# Nanobody substitutions against a terminase small subunit

Target, the terminase small subunit of Haemophilus parahaemolyticus: MSEQGIRAQFAKAYAQKGIAKLALVEALGKERADKMNPHTLRARASELLNDYLTVVLIEQEKKAMRERGQPLPKYRRRTYRADLMAEKSQ

Starting nanobody (VHH): QVQLQESGGGLVQAGGSLRLSCAASERLDSFGAVGWFRQGPGKEREFAAAIILIVSQPYYADSVKGRFTISRDNDKNTVYLQMNSLKPDDTAVYYCAAVSEDRSLRSMTPDNFDYWGQGTQVTVSS

Here is the predicted structure of the unmutated complex.
């Protein structure tokens, strides 16, 4: 699976679950995730949350969830750094 | 080898408009983001605008928000910056910059962009 495919699956899972490590395990699949050191998994998930290319996909999924009436989980603000970007979307 | 070529710079009176173009040597969908930075006299290069290409999501610096619009034309592999209501403070060399879709973009700062054009001068007379 490409980096873009992993990013997209991570963004969807994170929007739905609010837990970065679990979202990355879902995006990688159990086989690949089981081969990774737990510290590496957490670091990779944090890097994705600090990536503009991931954040736009998370916000897209959150919008879709709101439109279909699906409640959003709590998100930890320290692991989701959209507010550090120069400007958010219009 | 990725190449970015800017065009559309020039001299314009305050209140006027210009449209910058950034033509890429590759398809736009090979990039994660394309954006514009600018460097005024005696200043550091600063972020002006970017578009995240997977969802066409624009971002703007506060200093240009509402006056500048970034857009794309996939058929021409080109990103545009429409600059309206120009002010003398907008005078700068404008650089197109891009990052590949397989890379990370952690902040809208020059060090996070991999590819750069040579720049085009925009001069706004008072």
């Amino acid at each position: 699976m490409s980096e873009q495919g992993i990013r997209a699956q991570f963004a969807k899972a994170y929007a739905q679950k609010g837990i970065a490590k679990l979202a990355l395990v879902e995006a990688l699949g159990k086989e690949r995730a089981d081969k990774m050191n737990p510290h590496t998994l957490r670091a990779r998930a944090s890097e994705l949350l600090n990536d503009y290319l991931t954040v736009v996909l998370i916000e897209q999924e959150k919008k879709a969830m709101r439109e279909r009436g699906q409640p959003l989980p709590k998100y930890r603000r320290r692991t989701y750094r959209a507010d550090l970007m120069a400007e958010k979307s219009q | 080898q990725v190449q970015l070529q800017e065009s559309g710079g020039g001299l314009v009176q305050a209140g006027g408009s210009l449209r910058l173009s950034c033509a890429a040597s590759e398809r736009l969908d090979s990039f994660g983001a394309v954006g514009w930075f600018r460097q005024g006299p005696g200043k550091e290069r600063e972020f002006a605008a970017a578009i995240i290409l997977i969802v066409s999501q624009p971002y703007y610096a506060d200093s240009v928000k509402g006056r500048f619009t970034i857009s794309r034309d996939n058929d021409k592999n080109t990103v545009y910056l429409q600059m309206n209501s120009l002010k003398p403070d907008d005078t700068a060399v404008y650089y197109c910059a891009a990052v590949s879709e397989d890379r990370s973009l952690r902040s809208m700062t020059p060090d996070n962009f991999d590819y750069w054009g040579q720049g085009t001068q925009v001069t706004v007379s008072s």

The site centers on target residues D51, Y52, L53, V56 and L57, with R7 contributing from an N-terminal helix. The nanobody meets it through CDR2 and CDR3. Numbering is sequential along each chain, without an antibody scheme. All structures and binding effects here are computed predictions, with no experimental measurements behind them.

The starting design is the first lead, and each mutant is built from the current lead and compared with it.

## 1. S100V and L105R

With S100V and L105R in place, predicted binding is far worse. In CDR3, S100 only grazes target L53, whereas L105 packs against target Y52 and L53 and makes backbone hydrogen bonds to D51 and Y52. Arginine may suit this hydrophobic spot poorly, but the mutant has no reliable pose to confirm that.

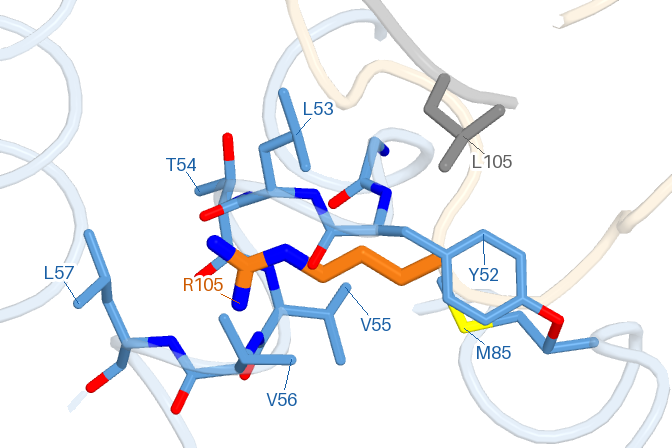
L105R overlaid on the earlier pose near target D51, Y52 and L53, with the old side chain gray, the new one orange and the target blue. Each close-up shows one of several predicted models, with close polar atoms joined by dashes; only those that persist from model to model count as bonds in the text.

## 2. A33S and S107R

The affinity prediction for A33S with S107R is a steep decline. A33 in CDR1 has no steady target contact, and S107 in CDR3 just brushes target Y52. No dependable pose emerges, and those slight contacts do not explain the loss.

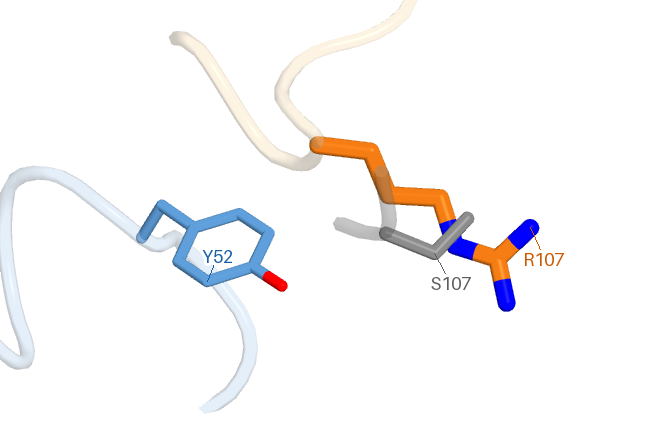
S107R with target Y52.

## 3. L105M and S107R

In the presence of L105M and S107R, modelled binding appears greatly diminished. Methionine remains hydrophobic but replaces the branched leucine against target Y52 and L53 with a flexible chain. The pose is uncertain, and S107R, shared with mutant 2, could also be responsible.

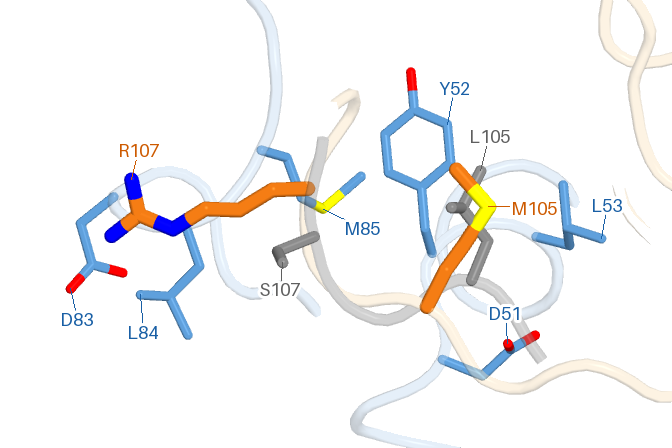
L105M and S107R with target D51, Y52 and L53.

## 4. E101F and M108V

Adding E101F and M108V is predicted to make binding much weaker. In CDR3, the E101 backbone hydrogen-bonds to target R7, and M108 rests against target Y52. Phenylalanine might crowd the loop, or valine fall short of the tyrosine; neither can be checked without a trustworthy pose.

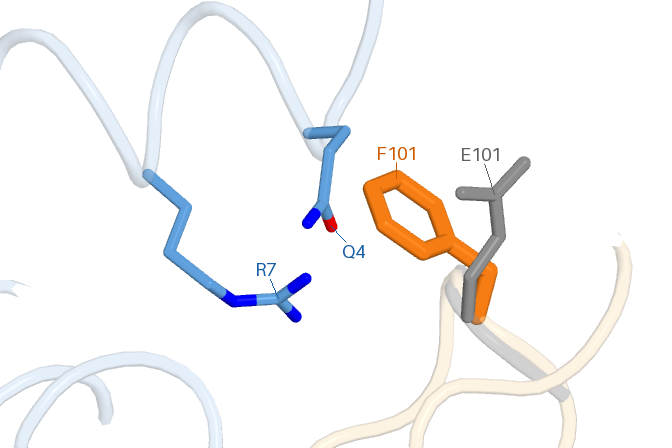
E101F overlaid on the earlier pose near target Q4 and R7.

## 5. P58S and L105K

In this model, P58S and L105K leave the nanobody far worse at binding, with no settled pose. P58 in CDR2 hardly reaches target S89, though proline may stiffen its loop. Lysine brings a charge to where leucine meets target Y52 and L53, a plausible mismatch.

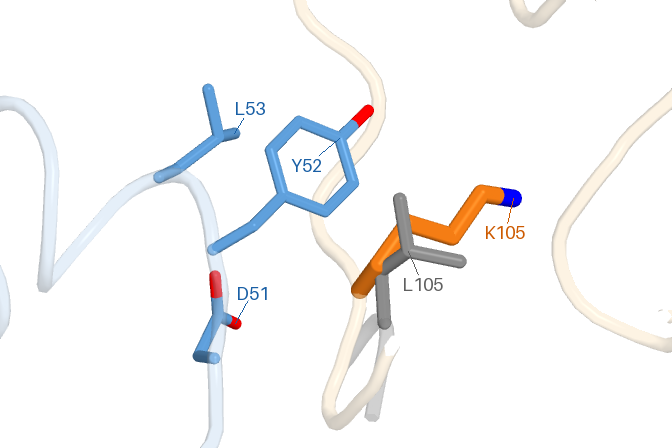
L105K with target D51, Y52 and L53.

## 6. A33S and D102Y

The A33S/D102Y mutant's predicted engagement fades sharply, and its placement is unresolved. D102 in CDR3 only skims target E3, so direct contacts explain little. Tyrosine could disturb the loop between the residues bonded to target R7, but A33S also appears in mutant 2.

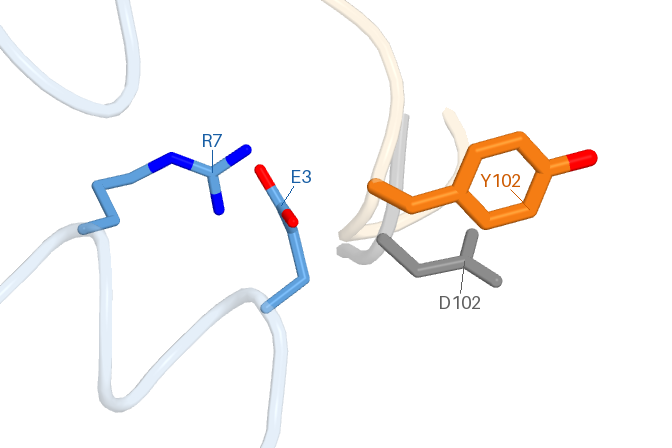
D102Y overlaid on the earlier pose near target E3 and R7.

## 7. R106E and S107M

With R106E and S107M in place, the target is predicted to be engaged far less well. R106 in CDR3 forms a salt bridge with target E47, which glutamate could turn into repulsion. Methionine also adds bulk beside target Y52. No credible pose distinguishes these possibilities.

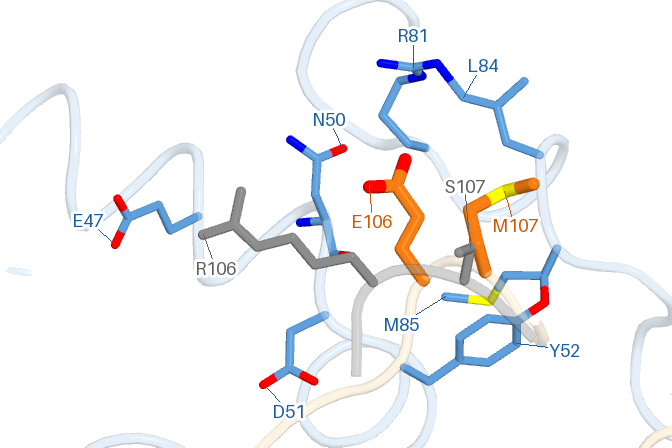
R106E and S107M overlaid on the earlier pose near target E47 and Y52.

## 8. I54V and S100T

Predicted affinity with I54V and S100T is about unchanged, so neither is kept. In CDR2, the smaller valine still packs against target L57, while T100 grazes target L53 as serine did. Binder E101 gains contact with target Q4, without evident benefit.

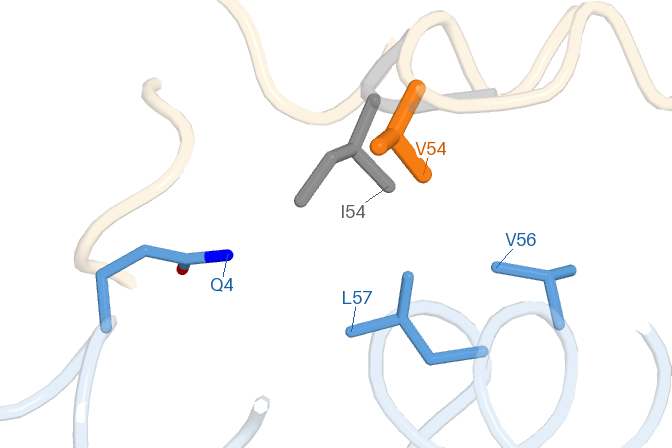
I54V with target Q4, V56 and L57.

## 9. Y59V and S104H

In the presence of Y59V and S104H, computed binding is diminished. In CDR2, V59 retains target Y52 but trades V56 for M85, which binder Q57 now also touches. In CDR3, H104 turns serine's faint contact with target D51 into packing and hydrogen-bonds to target E3, while binder R106 stops packing against target E47. Losing the tyrosine's broad surface may outweigh the gains.

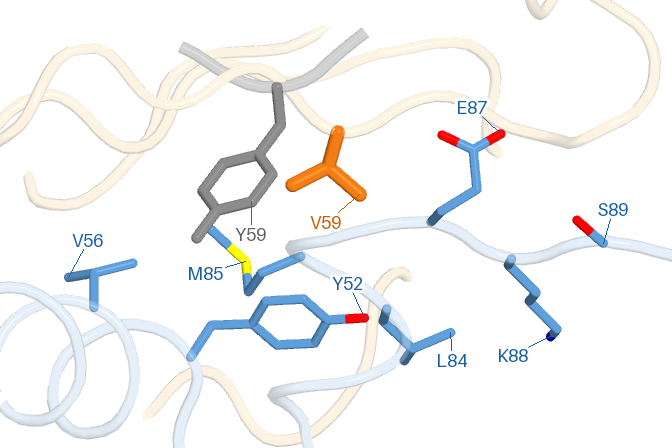
Y59V with target Y52, V56 and M85.

## 10. I54V and V99I

Adding I54V and V99I is predicted to make binding tighter, and this mutant becomes the current lead. V54 keeps the contact with target L57, position 99 in CDR3 has no steady target contact before or after, and R106 loses its packing against target E47. The contacts do not explain the gain. Since I54V brings no improvement in mutant 8, I99 may help by supporting the loop, but it is never tested alone.

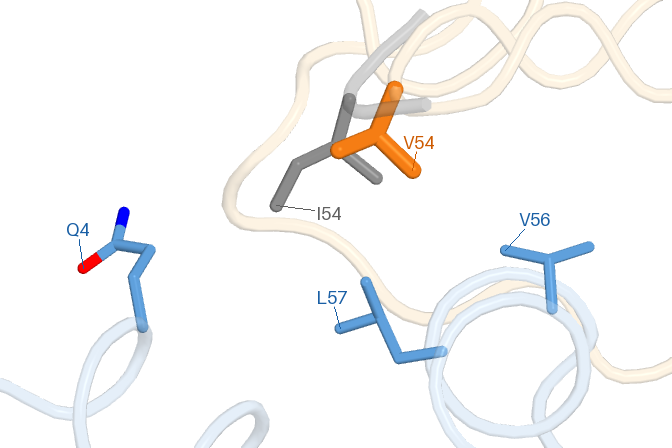
I54V with target Q4, V56 and L57.

## 11. S104T and L105I

In this model, S104T and L105I leave binding much poorer, without a reliable pose. S104 lightly touches target R7 and D51. Both new side chains branch next to the backbone, which could strain the segment that hydrogen-bonds to target D51 and Y52.

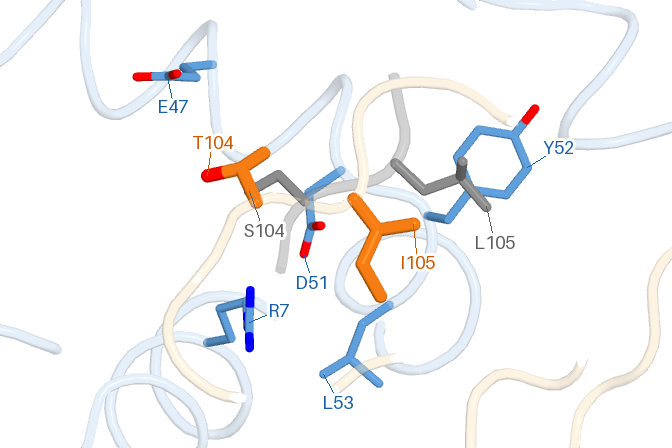
S104T and L105I with target R7, D51, Y52 and L53.

## 12. S100T and L105G

The S100T/L105G mutant's engagement is expected to drop steeply, and no clear pose forms. Glycine removes the side chain that packs against target Y52 and L53 and loosens the backbone. S100T is tolerated in mutant 8, making L105G the likelier cause.

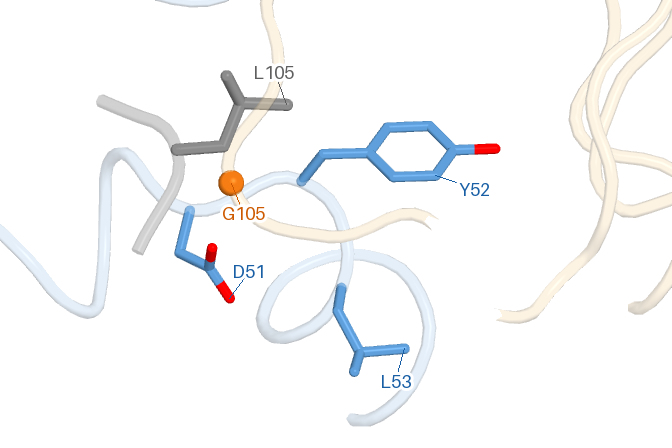
L105G with target D51, Y52 and L53.

## 13. D102V and L105K

With D102V and L105K in place, predicted binding is far worse. Valine removes an acid that grazes target R7, and lysine again replaces the leucine against target Y52 and L53. The pose is uncertain, but the resemblance to mutant 5 casts suspicion on lysine.

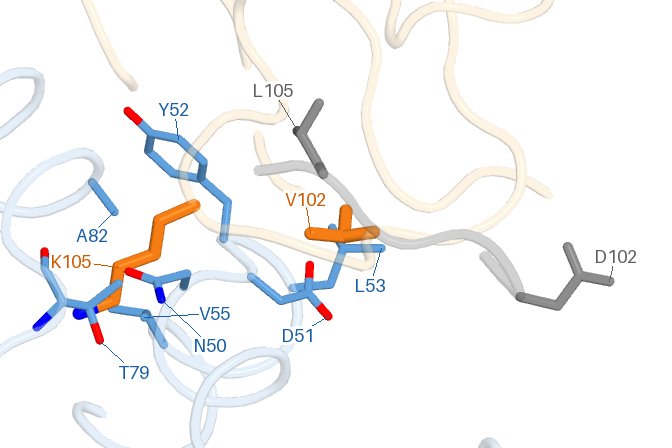
D102V and L105K overlaid on the earlier pose near target D51, Y52 and L53.

## 14. I52M and V55L

The affinity prediction for I52M with V55L is a large decline. In the current lead's CDR2, I52 packs against target L53 and V56, and V55 against target V56 and Q60. Both replacements are hydrophobic but longer, suggesting that shape matters, though no dependable pose shows a clash.

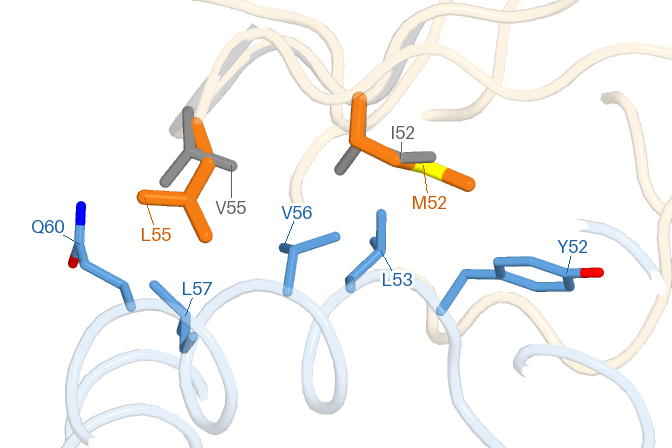
I52M and V55L overlaid on the earlier pose near target L53, V56 and Q60.

## 15. L105A and S107T

In the presence of L105A and S107T, modelled binding appears much reduced, with placement unresolved. Alanine is probably too short to cover target Y52 and L53. Threonine may also contribute by adding a branch where S107 brushes target Y52 and R81.

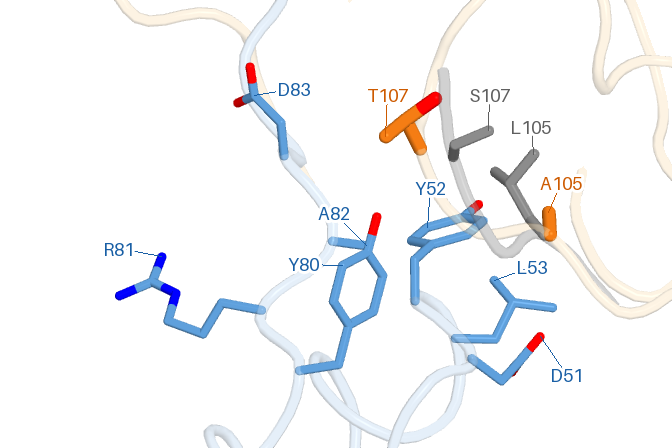
L105A and S107T with target Y52, L53 and R81.

## 16. V54K and L105I

Adding V54K and L105I is predicted to make binding much weaker. Lysine puts a charge at the hydrophobic contact with target L57, while isoleucine, as in mutant 11, reshapes the side chain against target Y52 and L53. Either could explain the absence of a convincing pose.

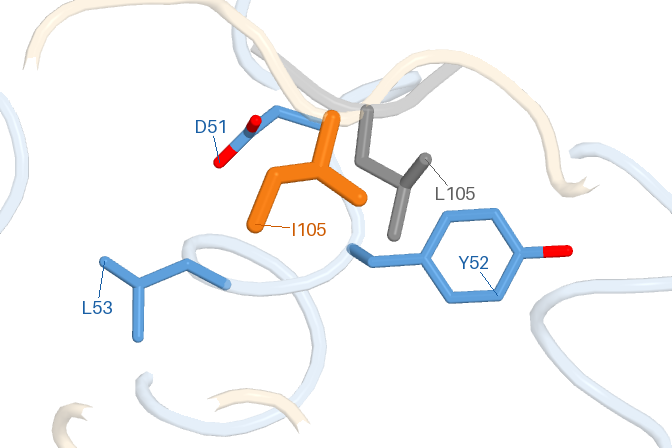
L105I with target D51, Y52 and L53.

## 17. D102V and R103S

In this model, D102V and R103S leave the nanobody far worse at binding, with no settled pose. D102 skims target R7, and R103 hydrogen-bonds to it through the backbone. Serine could in principle keep that bond, so a change in CDR3 shape is one possible explanation.

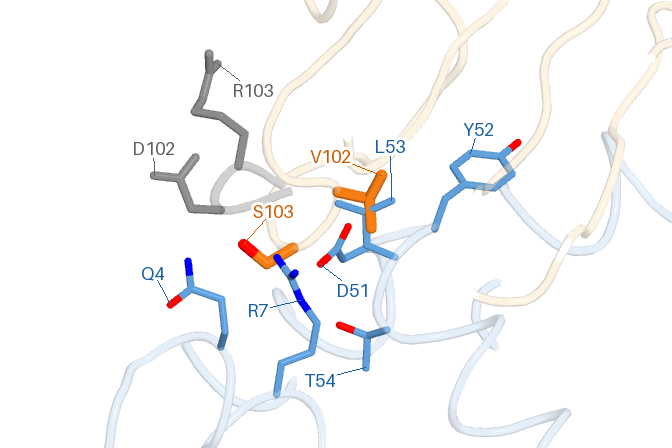
D102V and R103S overlaid on the earlier pose near target R7 and D51.

## 18. Y59M and L105Y

The Y59M/L105Y mutant's predicted engagement falls sharply. Methionine removes the ring lying against target Y52 and V56, while tyrosine may be too bulky for leucine's place beside target Y52 and L53. Without a trustworthy pose, the effects cannot be separated.

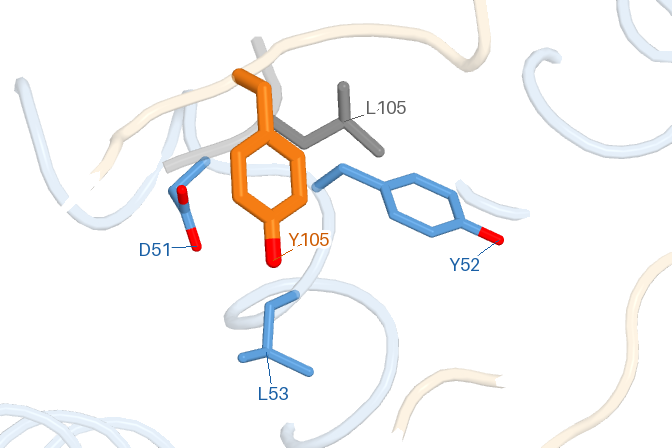
L105Y with target D51, Y52 and L53.

## 19. E101T and N112G

With E101T and N112G in place, predicted binding is better, and both are kept. T101 preserves the backbone hydrogen bond to target R7, position 112 in CDR3 has no steady target contact either way, and binder V55 loses contact with target Q60. These contacts do not account for the gain. Removing an acid near target E3 or letting CDR3 relax might help, but neither substitution is tested alone.

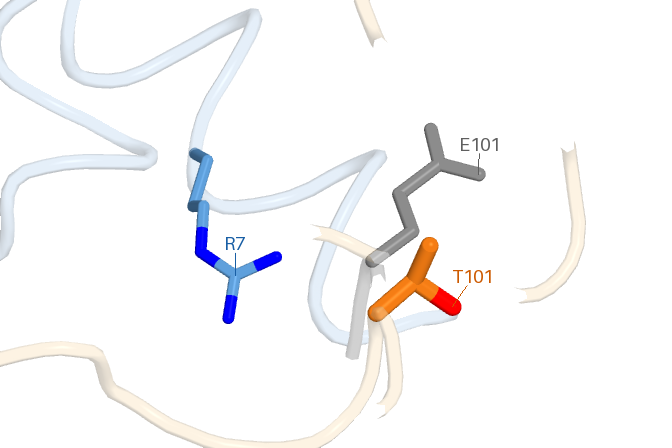
E101T with target R7.

## Final design

Mutant 19 is the best overall, carrying I54V, V99I, E101T and N112G. It is predicted to bind better than the starting design, and its interface is modelled with moderate confidence.

Final sequence: QVQLQESGGGLVQAGGSLRLSCAASERLDSFGAVGWFRQGPGKEREFAAAIILVVSQPYYADSVKGRFTISRDNDKNTVYLQMNSLKPDDTAVYYCAAISTDRSLRSMTPDGFDYWGQGTQVTVSS

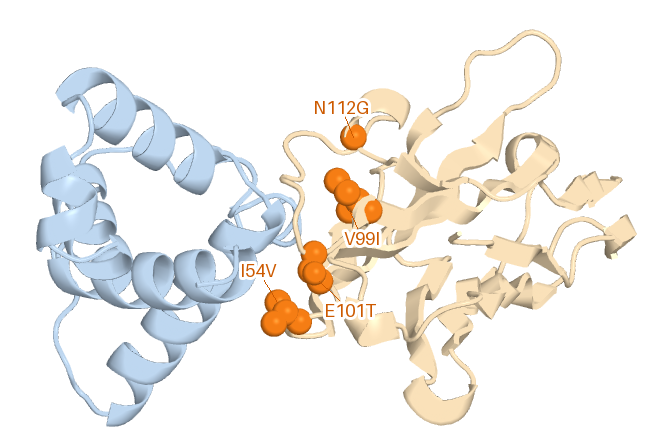
The final complex, with the target pale blue, the binder pale orange and side chains that differ from the start as orange spheres.

## What the target wants

The predictions favor closely fitted hydrophobic side chains over target Y52, L53, V56 and L57. Binder L105 appears central, combining packing with backbone hydrogen bonds to target D51 and Y52. Every mutant replacing it, whether with a charged, smaller, aromatic or similarly sized residue, is predicted to bind far worse, although each carries a second substitution.

Around it, the favored arrangement keeps binder I52 and V55 compact and branched, valine or isoleucine at 54, aromatic Y59 against target Y52, V56 and M85, and M108 against target Y52. Target R7 is held by the backbone at binder positions 101 and 103, with threonine accepted at 101. The starting salt bridge to target E47 is absent from the final interface.

The predictions argue against adding charge to the hydrophobic patch or lengthening the side chains at binder 52 and 55. They also suggest caution at D102 and S107, where contacts are slight but every mutant fares poorly. Both predicted gains pair a change that preserves an existing contact with a CDR3 change that makes no steady contact with the target.